Interviewer: The target is a DUF3846 domain-containing protein from Lentisphaerota: MRGIKINPADRTITEVDVPNPNKSLQGLYDLIGCDLVQLVELDRGIILCCDEEGKLKPVTGAFTFFGNEELVIAGNAVILGGDASRFGKLHENIASFDMIVQWVAPEDVPEPKITLIPLAEERI

The starting nanobody, numbered sequentially along its chain, is: QVQLVESGGGLVQAGGSLRLSCAASGSSISGYVLGWYRQAPGKERELVAAIDPSGSKTYYADSVKGRFTISRDNAKNTVYLQMNSLKPEDTAVYYCAALDLSTFEVYWGQGTQVTVSS

Computed backbone of the complex, before any changes:
């Protein structure tokens, strides 16, 4: 399944193939380097997959998006199409993400917020 | 929906300067993220510079930081790339790009050749 990988430690954005993410999350775990994936809807039909615990680990790189700078992502991420119930291939050009990703130095990453969240609503 | 036309490319000696312009039509650029890409022979197209809709945030590739300046004039519907201290490795076709944040669509110009002689 076509997606985009963001690697803030290397400051790279690349096209990737995600092995069947609707049957197994293992491809996302391997690409991101995590065991718990958070899903963030960037726009209708565009899903950011990131490490839910990324700010709780040593930060080697981070990024944000222009127009959504409150959202700071620590570590690698993968962008797919579809929605939280069913992933699809990403149709958007890689240049759409090149122009809006903003690299954040590890020392500039905000402290994680402690929030009480129901476990069943935001996790996969 | 937006159409982009680059101009201002040409032949210049190393250490010289050149200003690229990209005129937009069909839509106002005021809501677009604008960028300049370049592609040298045998290389992949790379992002050189980008500027947000307000003009307050800019990006530059490390290879051009301190030498190139992106700017926008929303009243003239135009984006610029000021290129100073040019090097032979800056030789490429330069493309203007516009990203519509509402659709995530990217629109491209046809490109303008920049050649820097030693």
């Amino acid at each position: 399944m076509r997606g985009i990988k963001i690697n803030p430690a290397d400051r790279t954005i690349t096209e990737v193939d995600v092995p069947n993410p609707n049957k197994s999350l293992q491809g996302l775990y391997d690409l991101i380097g995590c065991d718990l994936v958070q899903l963030v809807e960037l726009d209708r039909g565009i899903i950011l997959c990131c490490d839910e615990e990324g700010k709780l680990k040593p930060v080697t790189g981070a990024f944000t998006f222009f127009g959504n700078e409150e959202l700071v992502i620590a570590g690698n991420a993968v962008i797919l199409g579809g929605d939280a119930s069913r992933f699809g291939k990403l149709h958007e050009n890689i240049a759409s993400f090149d122009m809006i990703v903003q690299w954040v130095a590890p020392e500039d990453v905000p402290e994680p917020k402690i929030t009480l969240i129901p476990l069943a609503e935001e996790r996969i | 929906q937006v159409q982009l036309v680059e101009s201002g490319g040409g032949l210049v000696q190393a250490g010289g300067s050149l200003r690229l312009s990209c005129a937009a039509s069909g839509s106002s650029i005021s809501g677009y993220v604008l960028g300049w890409y370049r592609q040298a022979p045998g290389k992949e197209r790379e992002l050189v510079a980008a500027i947000d809709p307000s003009g307050s945030k800019t990006y530059y590739a490390d290879s051009v930081k301190g030498r190139f300046t992106i700017s926008r004039d929303n009243a003239k519907n135009t984006v610029y790339l000021q290129m100073n201290s040019l090097k032979p490795e800056d030789t490429a076709v330069y493309y203007c790009a516009a990203l519509d944040l509402s659709t995530f669509e990217v629109y491209w110009g046809q490109g303008t050749q920049v050649t820097v002689s030693s």

All structures and outcomes here are computational predictions about the interface, not measurements.

Does the binder variant with Leu34Asn and Leu99Tyr weaken or strengthen the association?

Designer: It greatly weakens the predicted association, leaving no reliable pose. Binder Leu99 originally rests against target Ser96 and Met99, while Leu34 only grazes that methionine. Tyrosine may be too bulky, but the substitutions' effects cannot be separated.

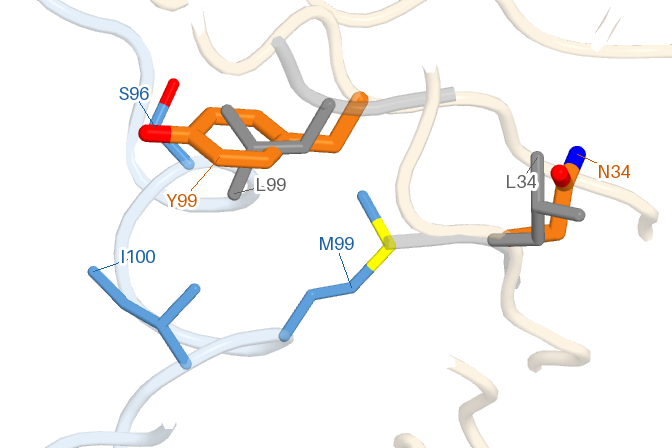
Leu99Tyr and Leu34Asn, with old side chains gray, new ones orange, and target Ser96, Met99 and Ile100 blue. These views use one predicted model apiece and draw its polar contacts as dashes; a bond that most other predictions lack is treated as absent in the text.

Interviewer: Can you tell me whether Gly35Ser with Val106Asp improves or worsens binding?

Designer: It sharply worsens predicted binding, and no convincing complex forms. Binder Val106 covers target Ala95, Ser96 and Met99, where a carboxylate would plausibly be costly to bury. Serine could also crowd that methionine, which Gly35 just reaches.

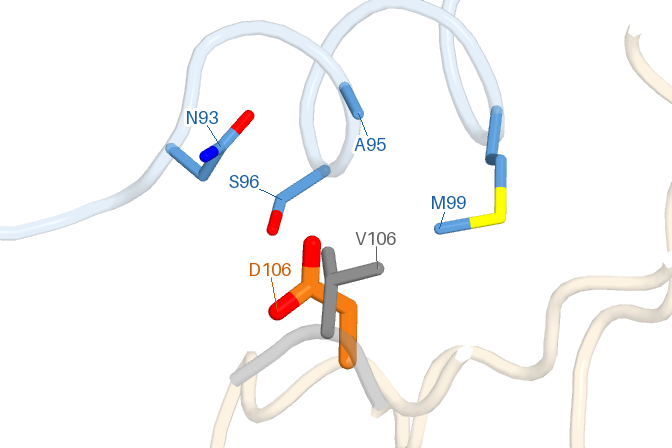
Val106Asp beside target Ala95, Ser96 and Met99.

Interviewer: Does Phe104Leu help or hurt?

Designer: It hurts, by prediction. In the binder's CDR3 loop, Phe104 touches target Asp43, Ile46, Ser96, Phe97 and Ile100. Leucine keeps the backbone hydrogen bond to Ser96 but packs only against Ile46 and Glu92, suggesting that the ring fills this site better.

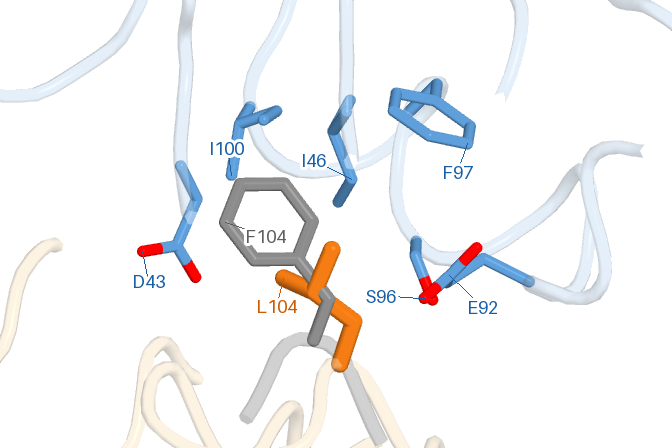
Phe104Leu among target Asp43, Ile46, Ser96, Phe97 and Ile100.

Interviewer: Does Lys57Glu weaken or strengthen the association?

Designer: Neither, in the model. This CDR2 residue loses its salt bridge to target Glu69 but still leans on Phe66, so the bridge seems dispensable. The starting design remains the current lead.

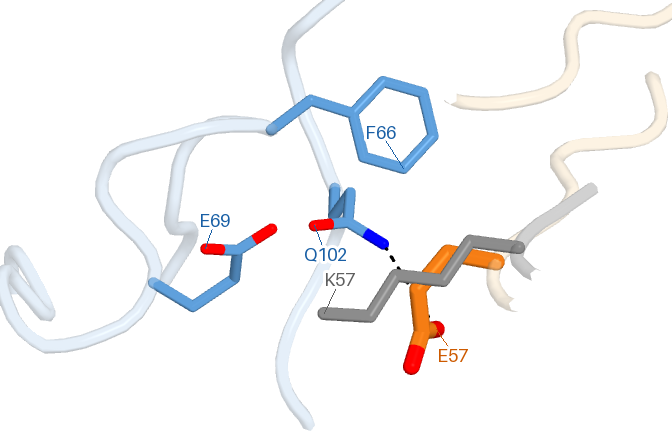
Lys57Glu near target Phe66 and Glu69.

Interviewer: Do Leu34Thr and Leu101Ile improve or worsen binding?

Designer: Neither; the prediction looks neutral, and they are not kept. Binder residue 34 still skims target Met99, and isoleucine, hydrophobic like leucine, preserves the contact with target Phe66.

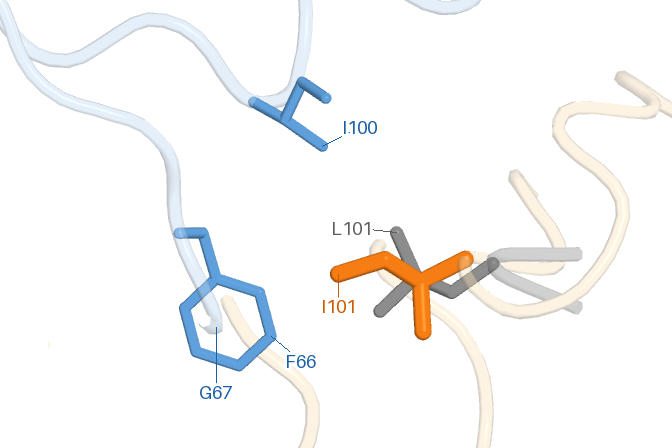
Leu101Ile beside target Phe66.

Interviewer: Does Asp52Asn with Leu99Ala help or hurt?

Designer: It hurts badly, with no dependable binding mode predicted. In the current lead, Asp52 meets target Phe66, and Leu99 meets target Ser96 and Met99. Alanine probably leaves a gap, though asparagine may contribute.

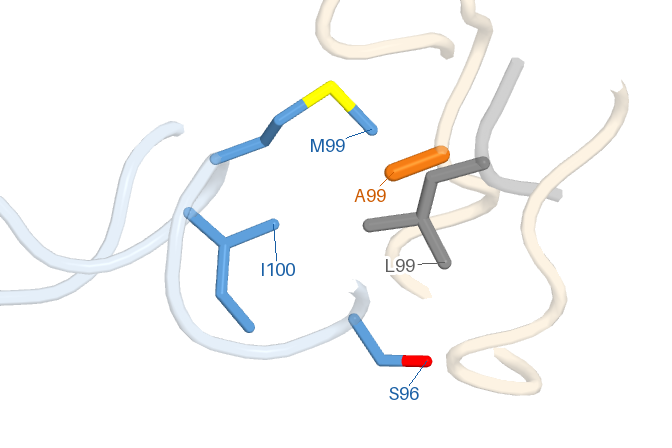
Leu99Ala opposite target Ser96 and Met99.

Interviewer: Does Leu99Asp alone weaken or strengthen the association?

Designer: It severely weakens the computed association, and the binder's placement becomes uncertain. The leucine's patch on target Ser96 and Met99 apparently suits a hydrophobic side chain far better than a short, charged one.

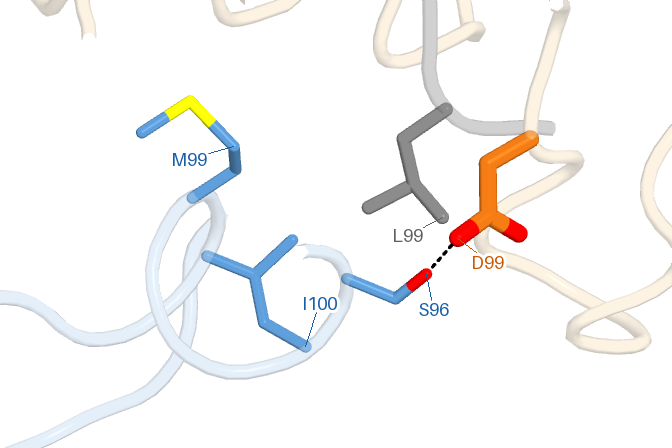
Leu99Asp opposite target Ser96 and Met99.

Interviewer: Do Lys57Arg and Val106Pro improve or worsen binding?

Designer: They worsen modelled binding. Arginine keeps the salt bridge to target Glu69 but leaves Phe66. Proline touches target Asn93 instead of Ala95, Ser96 and Met99. Either loss of nonpolar packing could be responsible.

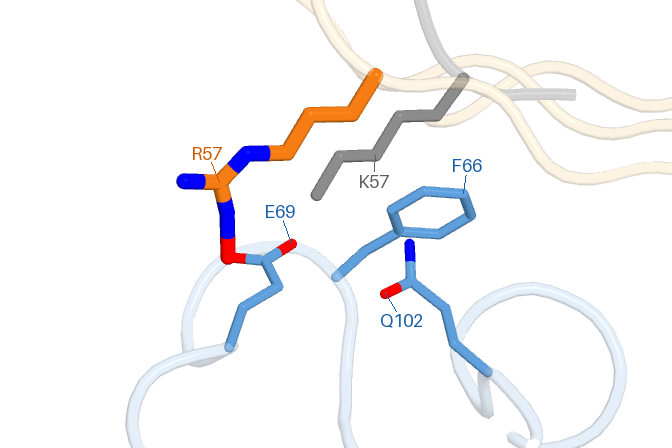
Lys57Arg near target Phe66 and Glu69.

Interviewer: Does Ala50Trp with Lys57Leu help or hurt?

Designer: It is predicted to help, and becomes the current lead. In CDR2, Ala50 hardly reaches target Met99. Tryptophan spreads over target Phe66, Met99, Ile100 and Gln102 and hydrogen-bonds to the Asp98 backbone. Leucine gives up target Glu69 while retaining Phe66. The large ring likely fills empty space, although neither substitution appears alone.

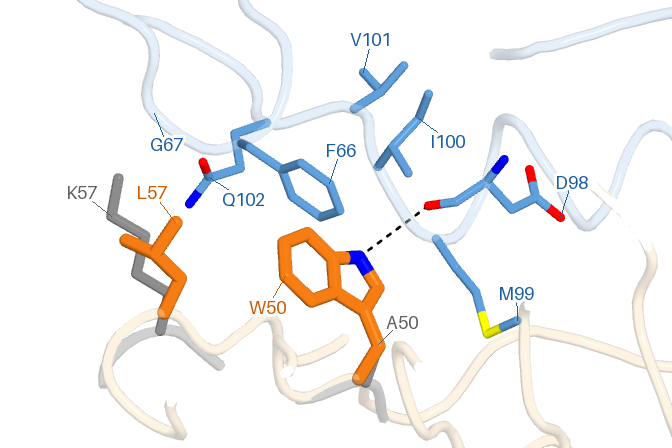
Ala50Trp and Lys57Leu with target Phe66, Asp98, Met99, Ile100 and Gln102.

Interviewer: Does Tyr59Arg weaken or strengthen the association?

Designer: It strengthens the predicted association and is carried forward. Binder Tyr59 simply lies against target Trp103. Arginine keeps that contact, adding a salt bridge to target Asp98 and hydrogen bonds to the Asp98 and Val101 backbones. These seem to outweigh some packing lost by binder Trp50 and Val106.

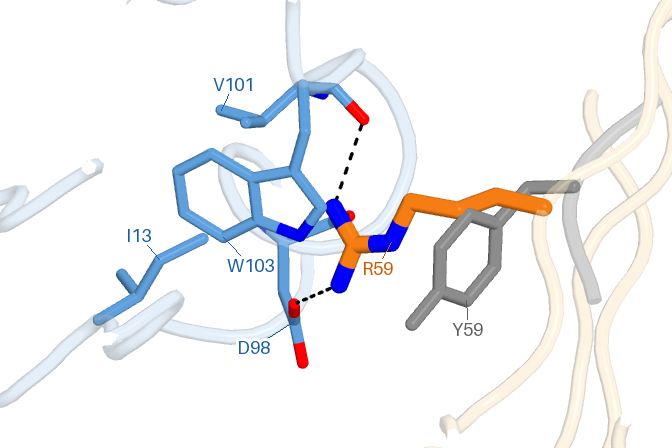
Tyr59Arg with target Asp98, Val101 and Trp103.

Interviewer: Do Val33Leu and Phe104Gly improve or worsen binding?

Designer: They worsen expected binding drastically, and no trustworthy pose emerges. Glycine removes the ring seated against target Ile46, Phe97 and Ile100, and may loosen CDR3. Leucine might also crowd target Phe66 and Met99, which Val33 touches.

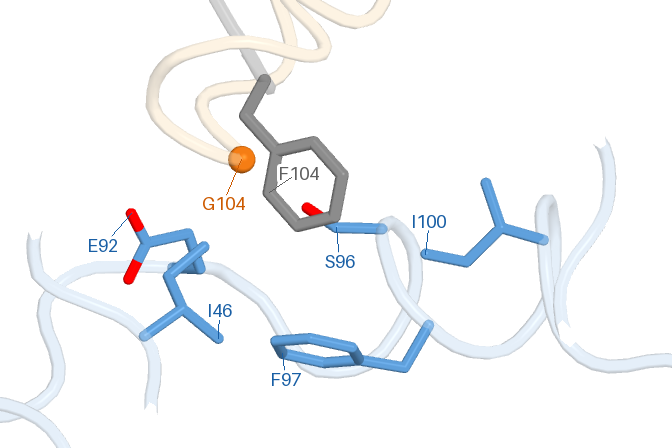
Phe104Gly among target Ile46, Phe97 and Ile100.

Interviewer: Does Leu57Tyr with Leu99Met help or hurt?

Designer: It helps in the prediction, and both join the current lead. Tyrosine extends the contact from target Phe66 to Gly67 and Gln102. Binder Thr58 gains a backbone hydrogen bond to that glutamine, and Trp50 regains target Phe66. The binder's new methionine touches target Ser96 and Met99, as leucine does. The contacts point toward tyrosine, but the credit belongs to the pair.

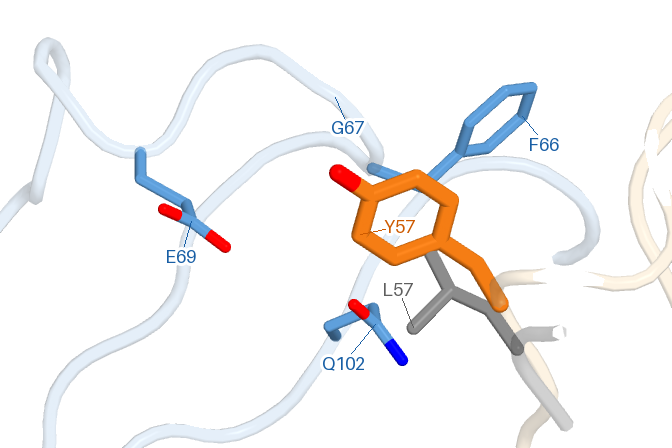
Leu57Tyr beside target Phe66, Gly67 and Gln102.

Interviewer: Do Arg59Asn and Val106Ser weaken or strengthen the association?

Designer: They greatly weaken the modelled association. Short, neutral asparagine holds none of arginine's contacts with target Asp98, Val101 and Trp103. Serine merely brushes target Ala95 and Ser96, where valine packs. Both losses may matter.

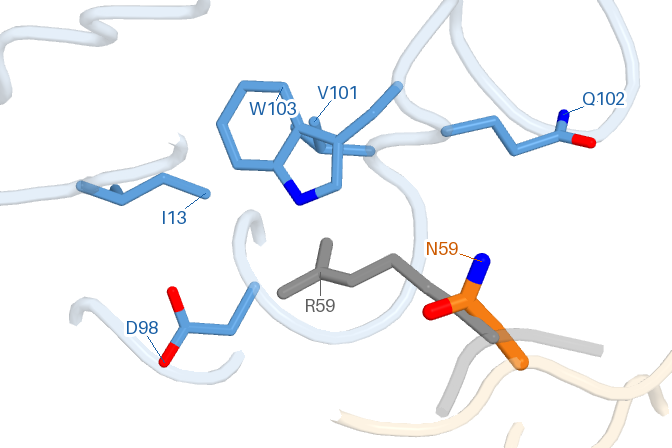
Arg59Asn with target Asp98, Val101 and Trp103.

Interviewer: Can you tell me whether Asp52Ile with Met99Arg in the binder improves or worsens binding?

Designer: Predicted binding is much worse. Isoleucine keeps the target Phe66 contact, and arginine even adds target Ile100 and a hydrogen bond to the Ser96 backbone. However, binder Trp50 and Tyr57 both come off Phe66. That shift, or burying a charge beside target Met99, could explain the drop.

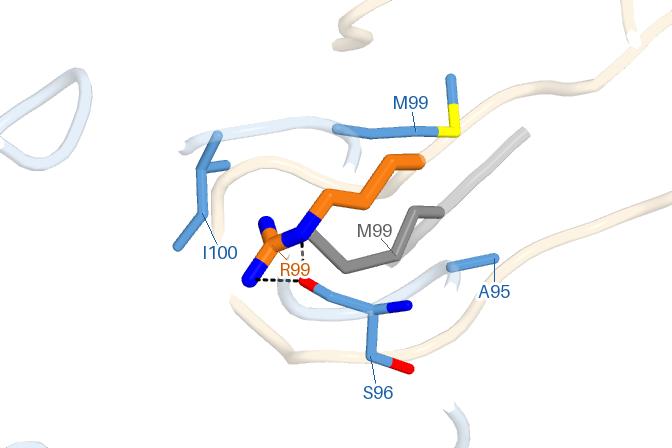
Binder Met99Arg opposite target Ser96, Met99 and Ile100.

Interviewer: Does Gly35Ser with Tyr57Asn help or hurt?

Designer: It hurts substantially in the model. Asparagine loses tyrosine's hold on target Phe66, Gly67 and Gln102, while residue 35 stays marginal. Binder Tyr37, Leu47 and Trp50 also lose interactions with target Asp98, suggesting a wider disturbance that either substitution might cause.

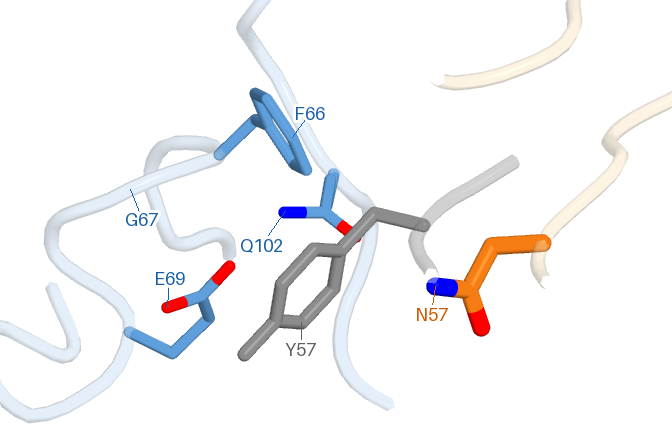
Tyr57Asn beside target Phe66, Gly67 and Gln102.

Interviewer: Do Val33Ile and Arg59Tyr weaken or strengthen the association?

Designer: They weaken the computed association. Tyrosine forfeits the polar bonds to target Asp98 and Val101 and scarcely reaches Trp103, consistent with arginine's earlier benefit. Isoleucine retains target Met99 but loses Phe66, which binder Trp50 and Tyr57 also leave.

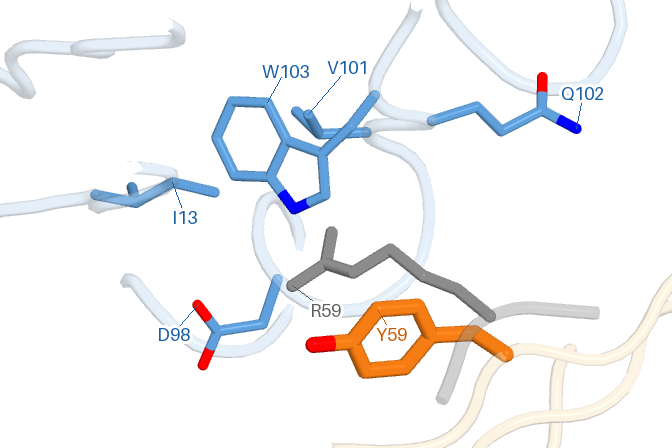
Arg59Tyr with target Asp98, Val101 and Trp103.

Interviewer: Do Tyr57Asn and Leu101Thr improve or worsen binding?

Designer: They worsen predicted binding by a wide margin. Both original side chains press on target Phe66, whereas their smaller, polar replacements only graze it. Binder Thr58 also loses its hydrogen bond to target Gln102. Uncovering the phenylalanine is a plausible cause.

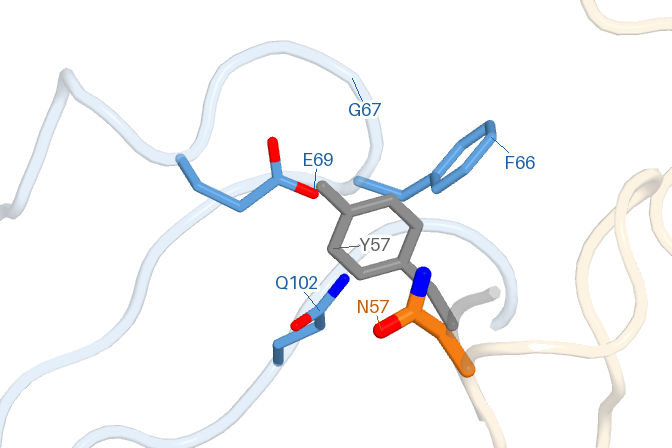
Tyr57Asn near target Phe66 and Gln102.

Interviewer: Which design comes out best overall?

Designer: The one carrying Ala50Trp, Lys57Tyr, Tyr59Arg and Leu99Met, which has a confidently modelled interface and is predicted to bind far better than the start: QVQLVESGGGLVQAGGSLRLSCAASGSSISGYVLGWYRQAPGKERELVAWIDPSGSYTRYADSVKGRFTISRDNAKNTVYLQMNSLKPEDTAVYYCAAMDLSTFEVYWGQGTQVTVSS

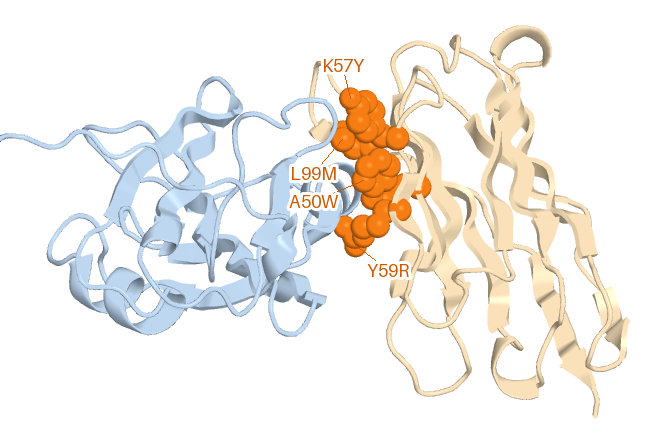
The whole complex, target pale blue and binder pale orange, with side chains that differ from the start as orange spheres.

Interviewer: What does this target want from a binder?

Designer: The predictions favor hydrophobic cover over target Phe66 and the helix from Ala95 to Ile100. In the binder, that means aromatic Trp50 and Tyr57, leucine or methionine at 99, the Phe104 ring, and aliphatic residues at 101 and 106. They also favor Arg59, which pairs with target Asp98 and bonds to nearby backbone.

They disfavor charge at binder position 99, shrinking Phe104 or replacing Arg59. Small polar residues at 57, 101 and 106 also look risky, although that evidence, like the support for Trp50 and Tyr57, comes from paired substitutions.